A minibinder against a Pseudonocardia primase/polymerase domain protein

The surface covered by the binder combines helices, strands and loops of the target, a bifunctional DNA primase/polymerase N-terminal domain-containing protein from Pseudonocardia. It presents aromatic, small and charged side chains to a two-helix binder of 67 residues.

Target sequence: MSWWDSYRAVYGAELRAAAREYADHGWPLVPGPGAEVMLATGDVLDVVEVPAAIGRQVCRTLREAGEVVPVAATPEGTWWFPMSPRHALPAELSLHTDVVLHTDGIGVVAPPTERPEGWVQWRVAPARVGYRVPEAAVVVEAVCDAVRRRDSEQSLPDEQEARAEQPGVPSALRR

Starting binder: SEEDAGLSPEEREARRMLKIRRKAYREAFEEADAKVEAAVEEGDEDAEIDPEEFTDLDLEKLPELLQ

Modelled complex:
Amino acid sequence: MSWWDSYRAVYGAELRAAAREYADHGWPLVPGPGAEVMLATGDVLDVVEVPAAIGRQVCRTLREAGEVVPVAATPEGTWWFPMSPRHALPAELSLHTDVVLHTDGIGVVAPPTERPEGWVQWRVAPARVGYRVPEAAVVVEAVCDAVRRRDSEQSLPDEQEARAEQPGVPSALRR
Amino acid sequence: SEEDAGLSPEEREARRMLKIRRKAYREAFEEADAKVEAAVEEGDEDAEIDPEEFTDLDLEKLPELLQ
């Protein structure tokens, strides 16, 4: 048996064990080819996926509010949050294509799945809250707050520079 | 651990290697994340994880395992 056959067997067994753990706690799965563990959205949970910078602010906001929620990080630089299903994203997020709602049966690749760039991993594991799915309103409000903070910073990055209005460069004295 | 008892020697080695690689990835990620957190606290809103911090983890060989 080649080293790769042994690795695939061990990895596959770990994926199946993780899938069983999710299922035992009522988190439904998408059937798949066995190289990934995928959570099924739409019934028990949905997932909002955001850039890591947004996710970091979301976690700060939730921590300040005393909320502990599951958080995963992908090797592609996104963080995602499971939350109660069937909560539409507010219209203010519709212009932010980097905020993605996974719902309606779409699968989300979950830990401990291996990806080309690394592993999908829990930053806050669901076991820490007994696999409770947080209320979507709590998560989405924190996402909106984080996006507003980012938008505010990008709208006014050079306000002090712009204050100059260039009055200090003299119009030429005519000569 | 007790989960190793039913594995062949090759499978035990593979499990050990999987655990080592996953741990190395987690530690590198946490270190990179801590650097980003510190930079953000100092006012660098554009701080991101530097993907070059993972080049020494031999992660580029892992995709062949998933083919």

All structures and outcomes are computed, with the effect of each sequence change inferred from a predicted interface rather than measured. Each candidate adds mutations to the best binder so far, called the parent sequence, and is compared with it. Mutated residues always belong to the binder and lie in its long first helix unless otherwise stated.

Our model suggests that threonine in place of Ala14, methionine in place of Arg22 and glutamine in place of Phe29 together severely hinder recognition of the target. In the parent, Ala14 fits against target Trp3, Ser6 and Tyr7, Arg22 forms a salt bridge with target Glu14, and Phe29 rests on target Ala73. The candidate cannot be placed reliably, so the effects of added bulk, lost charge and a lost ring cannot be separated.

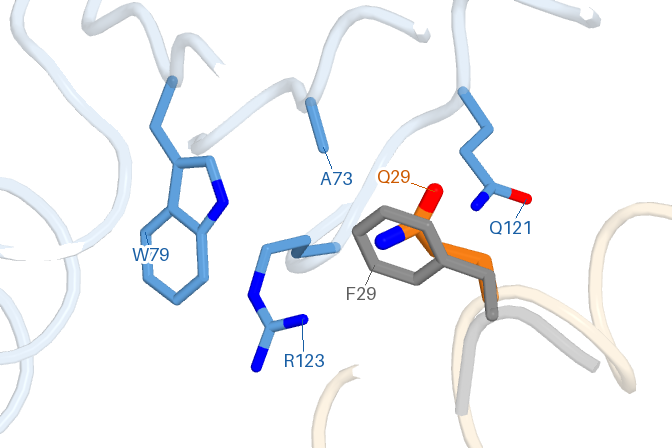
Glutamine in place of Phe29, laid onto the parent's pose near target Ala73, Trp79, Gln121 and Arg123, with the old side chain gray, the new one orange and target residues blue. Only one of the repeated predictions is pictured each time, with dashes for its possible hydrogen bonds; the text goes by what most predictions agree on, which may be fewer bonds.

With aspartate in place of Glu37 and, in the second helix, leucine in place of Phe54 and arginine in place of Thr55, the model indicates improved binding. The shorter acid pairs with target Arg56 instead of Arg60, which binder Glu41 takes up. Positions 54 and 55 make no lasting contact, so the rearranged charge pairs are a plausible, though unisolated, cause. This candidate becomes the parent sequence.

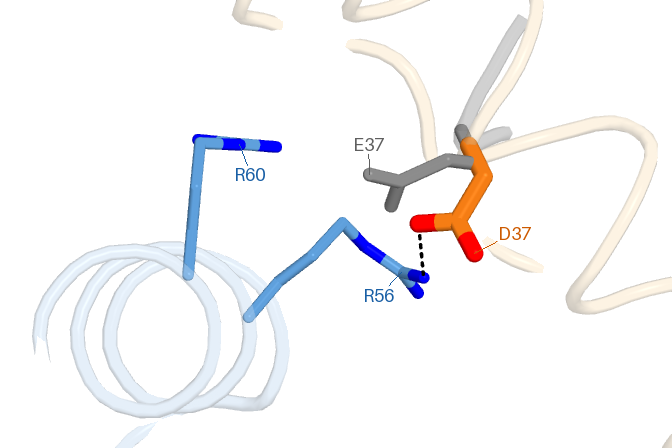
Aspartate in place of Glu37, with target Arg56 and Arg60.

After isoleucine in place of Leu18 and glutamate in place of Val36, predicted binding deteriorates sharply, and no dependable pose emerges. Leu18 had nestled among target Tyr7, Tyr11 and Glu14, and Val36 against target Arg56. Isoleucine branches nearer the backbone and may fit poorly, while glutamate replaces a nonpolar contact in an already acidic stretch of the binder.

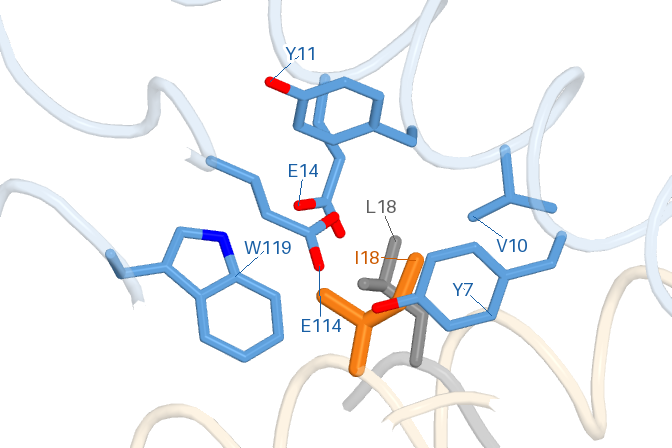
Isoleucine in place of Leu18, with target Tyr7, Val10, Tyr11, Glu14 and Trp119.

Carrying aspartate in place of Tyr25 and methionine in place of Arg26, the modelled complex appears far less stable than the parent's. Tyr25 had covered target Gly118, Trp119 and Gln121, while Arg26 hydrogen-bonded to target Gln121 and the backbone of Trp122. The new pose is uncertain, but aspartate offers no broad ring and methionine's side chain cannot donate those bonds.

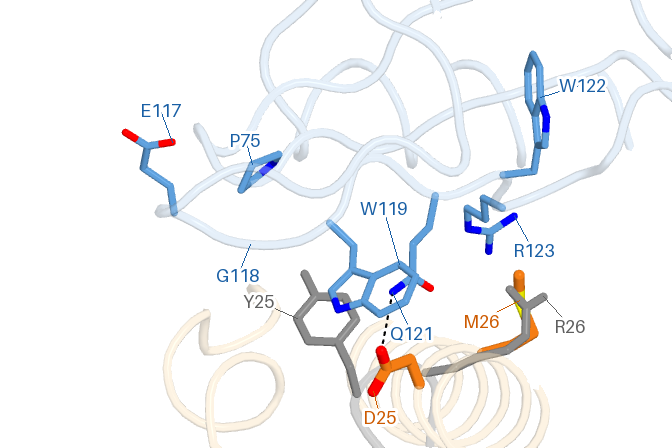
Aspartate in place of Tyr25 and methionine in place of Arg26, with target Gly118, Trp119, Gln121 and Trp122.

Under serine in place of Glu3 in the N-terminal loop, asparagine in place of Lys19 and leucine in place of Phe29, predicted affinity moves steeply downward. Contacts at positions 3 and 19 remain absent and marginal, respectively. Leucine only grazes target Gln121, whereas phenylalanine lay against both it and Ala73, suggesting that nonpolar character alone is insufficient. Binder Glu41 also loses target Arg60.

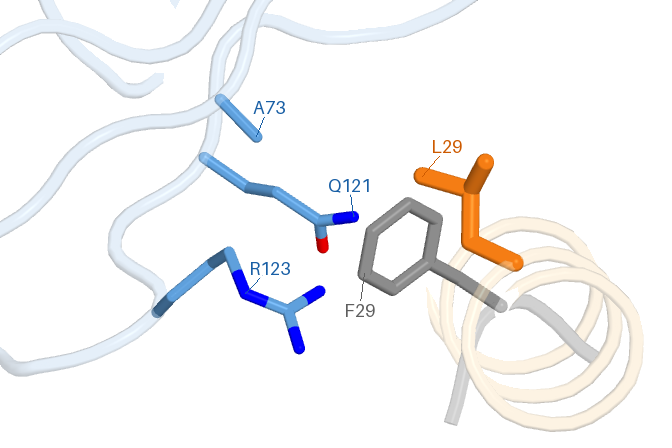
Leucine in place of Phe29, with target Ala73, Gln121 and Arg123.

For the candidate with histidine in place of Leu18, proline in place of Phe29 and alanine in place of Glu45 in the connecting loop, the predicted interaction suffers greatly. No trustworthy pose is found. Histidine brings polarity to a largely aromatic patch, and proline can distort a helix. Any relief from removing the acid near target Glu153 is evidently insufficient.

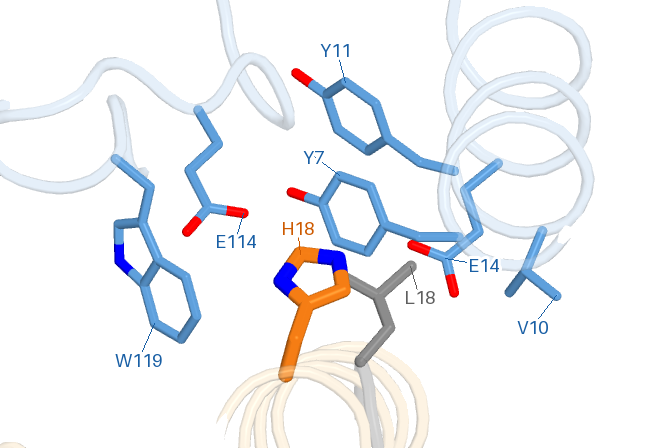
Histidine in place of Leu18, with target Tyr7, Val10, Tyr11, Glu14 and Trp119.

The model suggests that arginine in place of Glu11 with glutamine in place of Phe29 hinders recognition. Arginine only brushes target Ser6, Ala9 and Val10, where glutamate sat firmly against Ser6 and Val10. Glutamine loses target Ala73, and binder Asp37 parts from target Arg56. The decline is milder than in the earlier Gln29 candidate, hinting that the accompanying mutations contributed there.

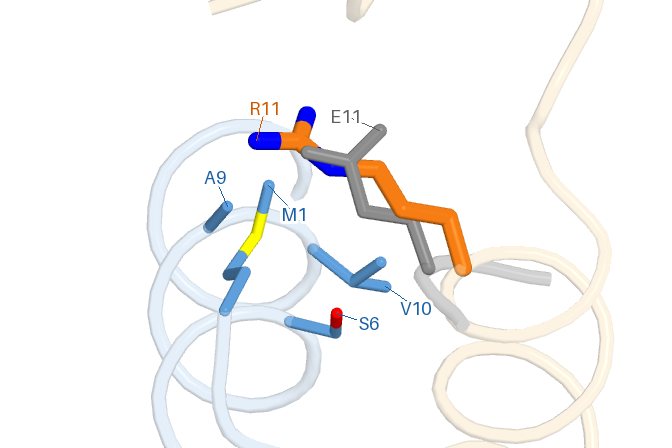
Arginine in place of Glu11, with target Ser6, Ala9 and Val10.

For isoleucine in place of both Arg15 and Tyr25, the model output is heavily impaired binding, without a reliable pose. Arg15 had leaned on target Val10 and Tyr25 on the region around target Trp119. A short, branched side chain probably reproduces neither arginine's reach nor tyrosine's flat face.

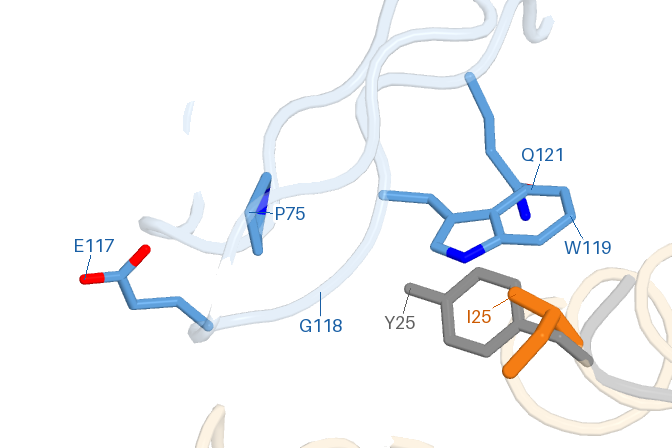
Isoleucine in place of Tyr25, with target Gly118, Trp119 and Gln121.

Following threonine in place of Arg26 and phenylalanine in place of Val36, computed binding deteriorates markedly. Threonine keeps the hydrogen bond to target Gln121 but not that to the Trp122 backbone. Phenylalanine gives up valine's contact with target Arg56 and hardly reaches Arg60. The salt bridges of binder Asp37 and Glu41 also disappear, possibly because the large ring crowds the site.

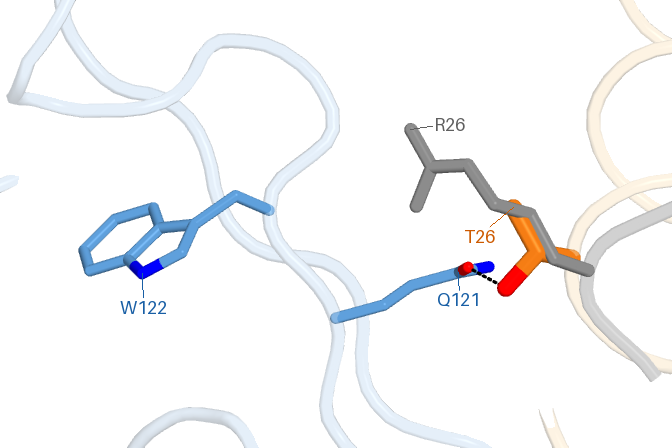
Threonine in place of Arg26, with target Gln121 and Trp122.

With tryptophan in place of Glu13 and alanine in place of Asp33, the predicted complex appears much less stable. Glu13 only skimmed target Trp3, and tryptophan finds no steady partner. Alanine cannot replace the salt bridges from Asp33 to target Arg56 and Arg123, the likelier cause, although binder Glu30 now pairs with Arg123.

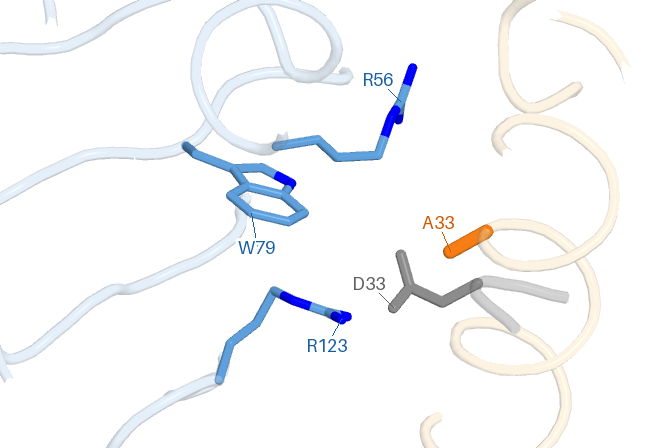
Alanine in place of Asp33, with target Arg56, Trp79 and Arg123.

Under arginine in place of Glu3 and glutamate in place of Ala14, modelled affinity moves downward. Loop position 3 stays clear of the target. The new glutamate meets target Val10 rather than Trp3 and Ser6, the pose shifts, and binder Met17 loses target Trp3. A long, charged side chain seems ill-suited to this close approach between helices.

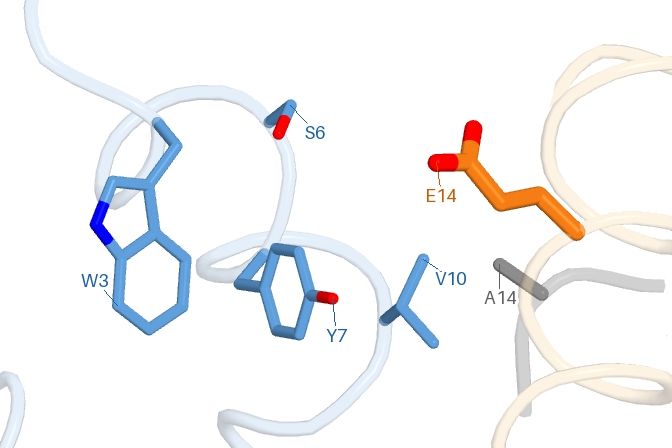
Glutamate in place of Ala14, with target Trp3, Ser6, Tyr7 and Val10.

When the binder has alanine in place of Asp33 and, in the second helix, aspartate in place of Glu60, the predicted interaction suffers severely. Position 60 loses only a faint contact with target Trp4, whereas alanine again forfeits the salt bridges to target Arg56 and Arg123. A large decline with different accompanying mutations strengthens the case for an acid at position 33.

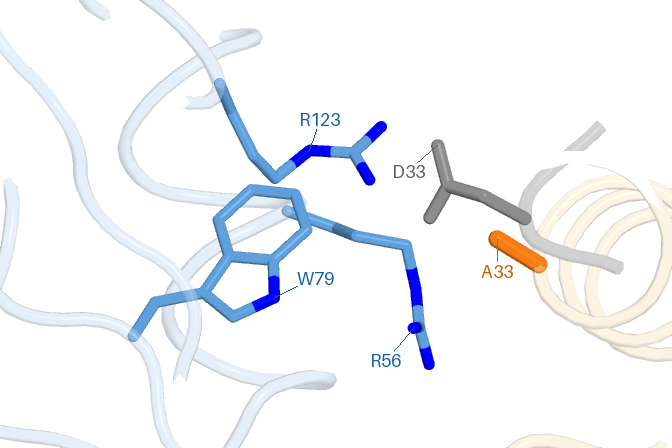
Alanine in place of Asp33, with target Arg56, Trp79 and Arg123.

Our model suggests that aspartate in place of Glu3 with alanine in place of Arg22 leaves recognition essentially unaffected, and the parent is retained. Loop position 3 remains unengaged. Alanine still touches target Trp119 but loses the salt bridge to target Glu14. That bridge appears dispensable here, perhaps because exposed charge pairs compete with water.

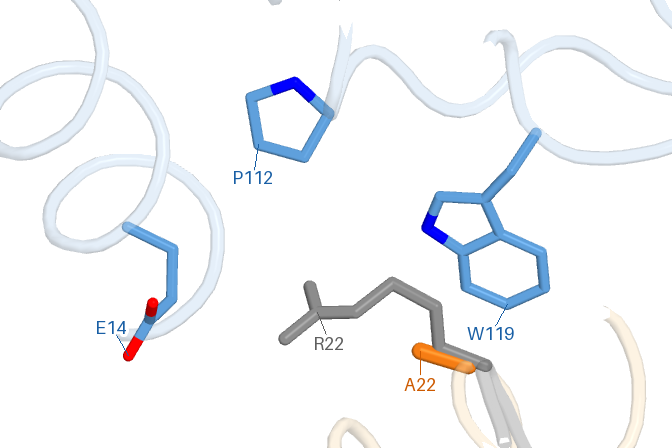
Alanine in place of Arg22, with target Glu14, Pro112 and Trp119.

Given aspartate in place of Glu10 and proline in place of Phe29, the model reports greatly impaired binding and cannot settle on a pose. Glu10 was peripheral, just reaching target Trp3 and Ser6. Proline is the stronger suspect, since it removes the ring from target Ala73 and Gln121 and interrupts the helix's backbone hydrogen bonding.

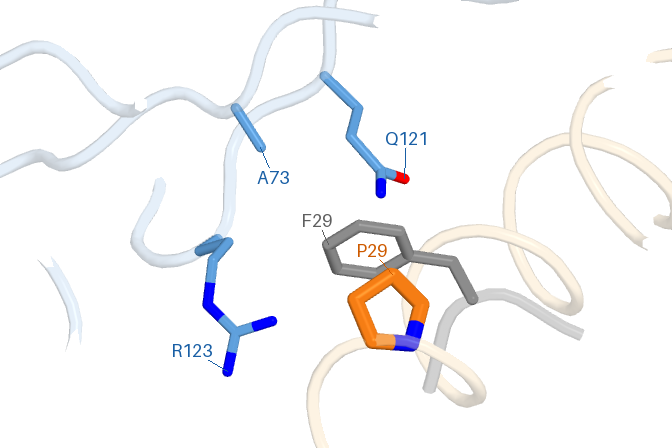
Proline in place of Phe29, with target Ala73, Gln121 and Arg123.

After arginine in place of Lys19 and, in the second helix, tyrosine in place of Asp58, predicted binding improves. Arginine, with its broader charged group, forms a salt bridge to target Glu14, which lysine scarcely reached. Tyrosine lightly touches target Trp119, and binder Leu18 gains contact with that ring as binder Arg21 loses it. Either mutation may contribute, and both enter the parent sequence.

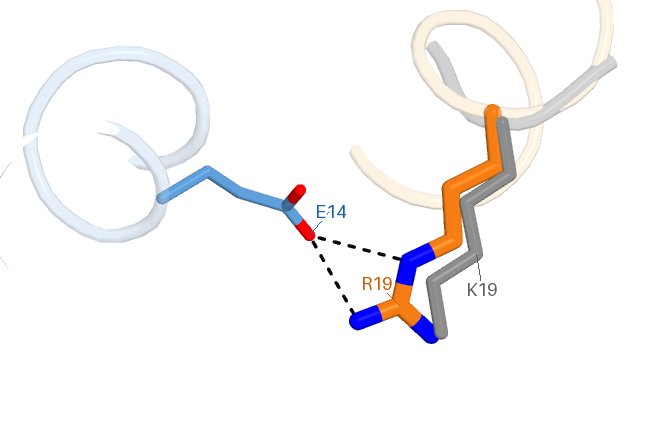
Arginine in place of Lys19, with target Glu14.

Carrying glycine in place of Ala14, serine in place of Asp37 and threonine in place of Val40, the computed complex appears far less stable. Glycine, a poor helix former, keeps only a tenuous hold on target Ser6 and Tyr7. Serine loses the salt bridge to target Arg56, and threonine loses valine's contact with that residue. The pose shifts and binder Arg19 leaves target Glu14, suggesting a loosening along the whole helix.

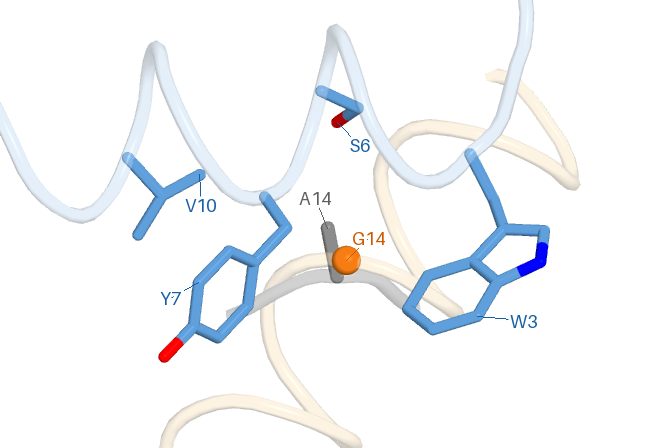
Glycine in place of Ala14, with target Trp3, Ser6, Tyr7 and Val10.

Under lysine in place of Asp37 and glycine in place of Ala47 in the connecting loop, expected affinity falls steeply, with no credible pose. Ala47 made only slight contact with target Ala53. Lysine puts a positive charge where aspartate paired with target Arg56, so repulsion is a likely explanation, though a more flexible loop may add to it.

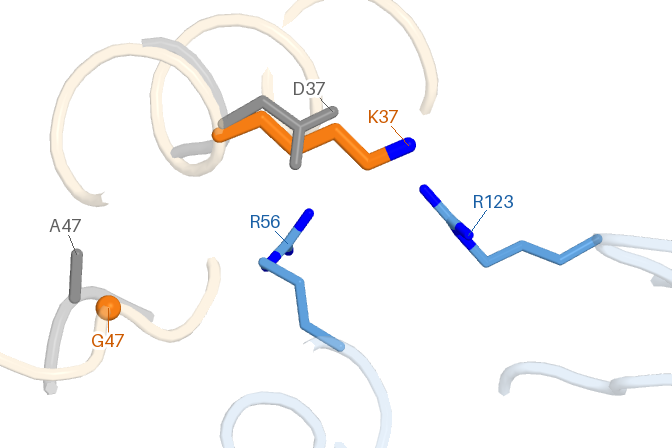
Lysine in place of Asp37 and glycine in place of Ala47, laid onto the parent's pose near target Arg56 and Arg123.

With leucine in place of Ala32 and aspartate in place of Glu41, the modelled interaction benefits. Glu41 no longer has a steady partner in the parent, whereas aspartate forms a salt bridge with target Arg60. Binder Glu48 also gains target Ala52 and a salt bridge to Arg56. Leucine makes no lasting target contact, so any contribution from it is probably indirect. Both mutations are kept.

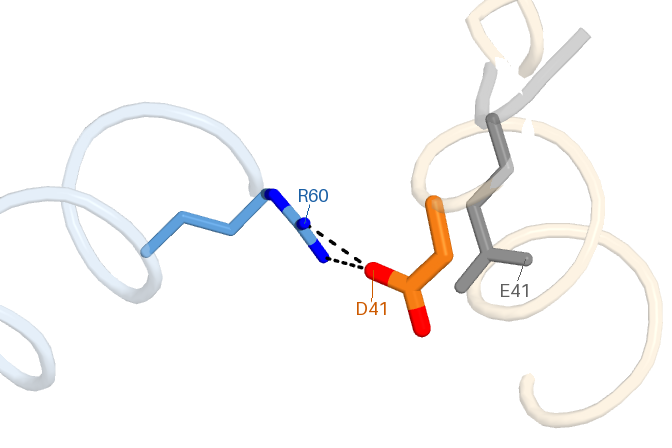
Aspartate in place of Glu41, with target Arg60.

This candidate is the best overall, with a confidently modelled interface and predicted binding far better than that of the starting binder. It carries Arg19, Leu32, Asp37, Asp41, Leu54, Arg55 and Tyr58.

Final binder: SEEDAGLSPEEREARRMLRIRRKAYREAFEELDAKVDAAVDEGDEDAEIDPEELRDLYLEKLPELLQ

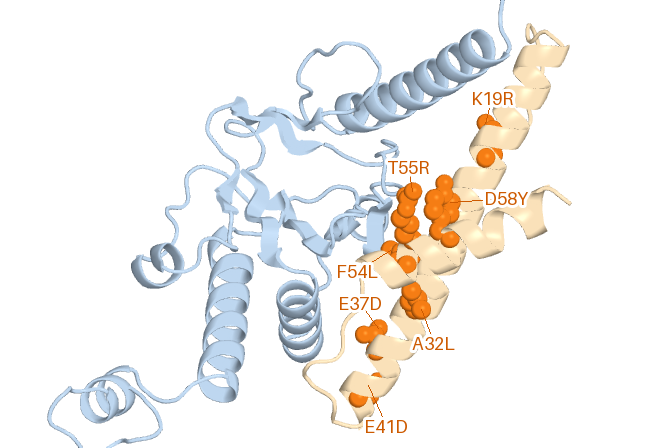
The final complex, with the target pale blue, the binder pale orange and side chains that differ from the start as orange spheres.

The predictions favor a long helix that meets several distinct patches, although every assignment rests on combined mutations. Against the target's N-terminal helix, they favor a small alanine at binder position 14, leucine at 18 among target Tyr7, Tyr11 and Trp119, and arginine at 19 facing target Glu14. In the middle, they favor aromatic rings at 25 and 29, covering target Trp119, Gln121 and Ala73, with Arg26 retained between them. Farther along, they favor aspartates at 33, 37 and 41 opposite target Arg56, Arg123 and Arg60, interspersed with compact valines at 36 and 40. In the final model the second helix adds polar contacts, from Arg55 to target Pro116 and Glu117 and from Tyr58 to target Trp119.

The predictions disfavor enlarging Ala14 or reducing it to glycine, replacing Leu18 or either central ring, placing proline in the helix, and neutralizing or reversing the acids at 33 and 37. Binder positions 3 and 22 appear more tolerant.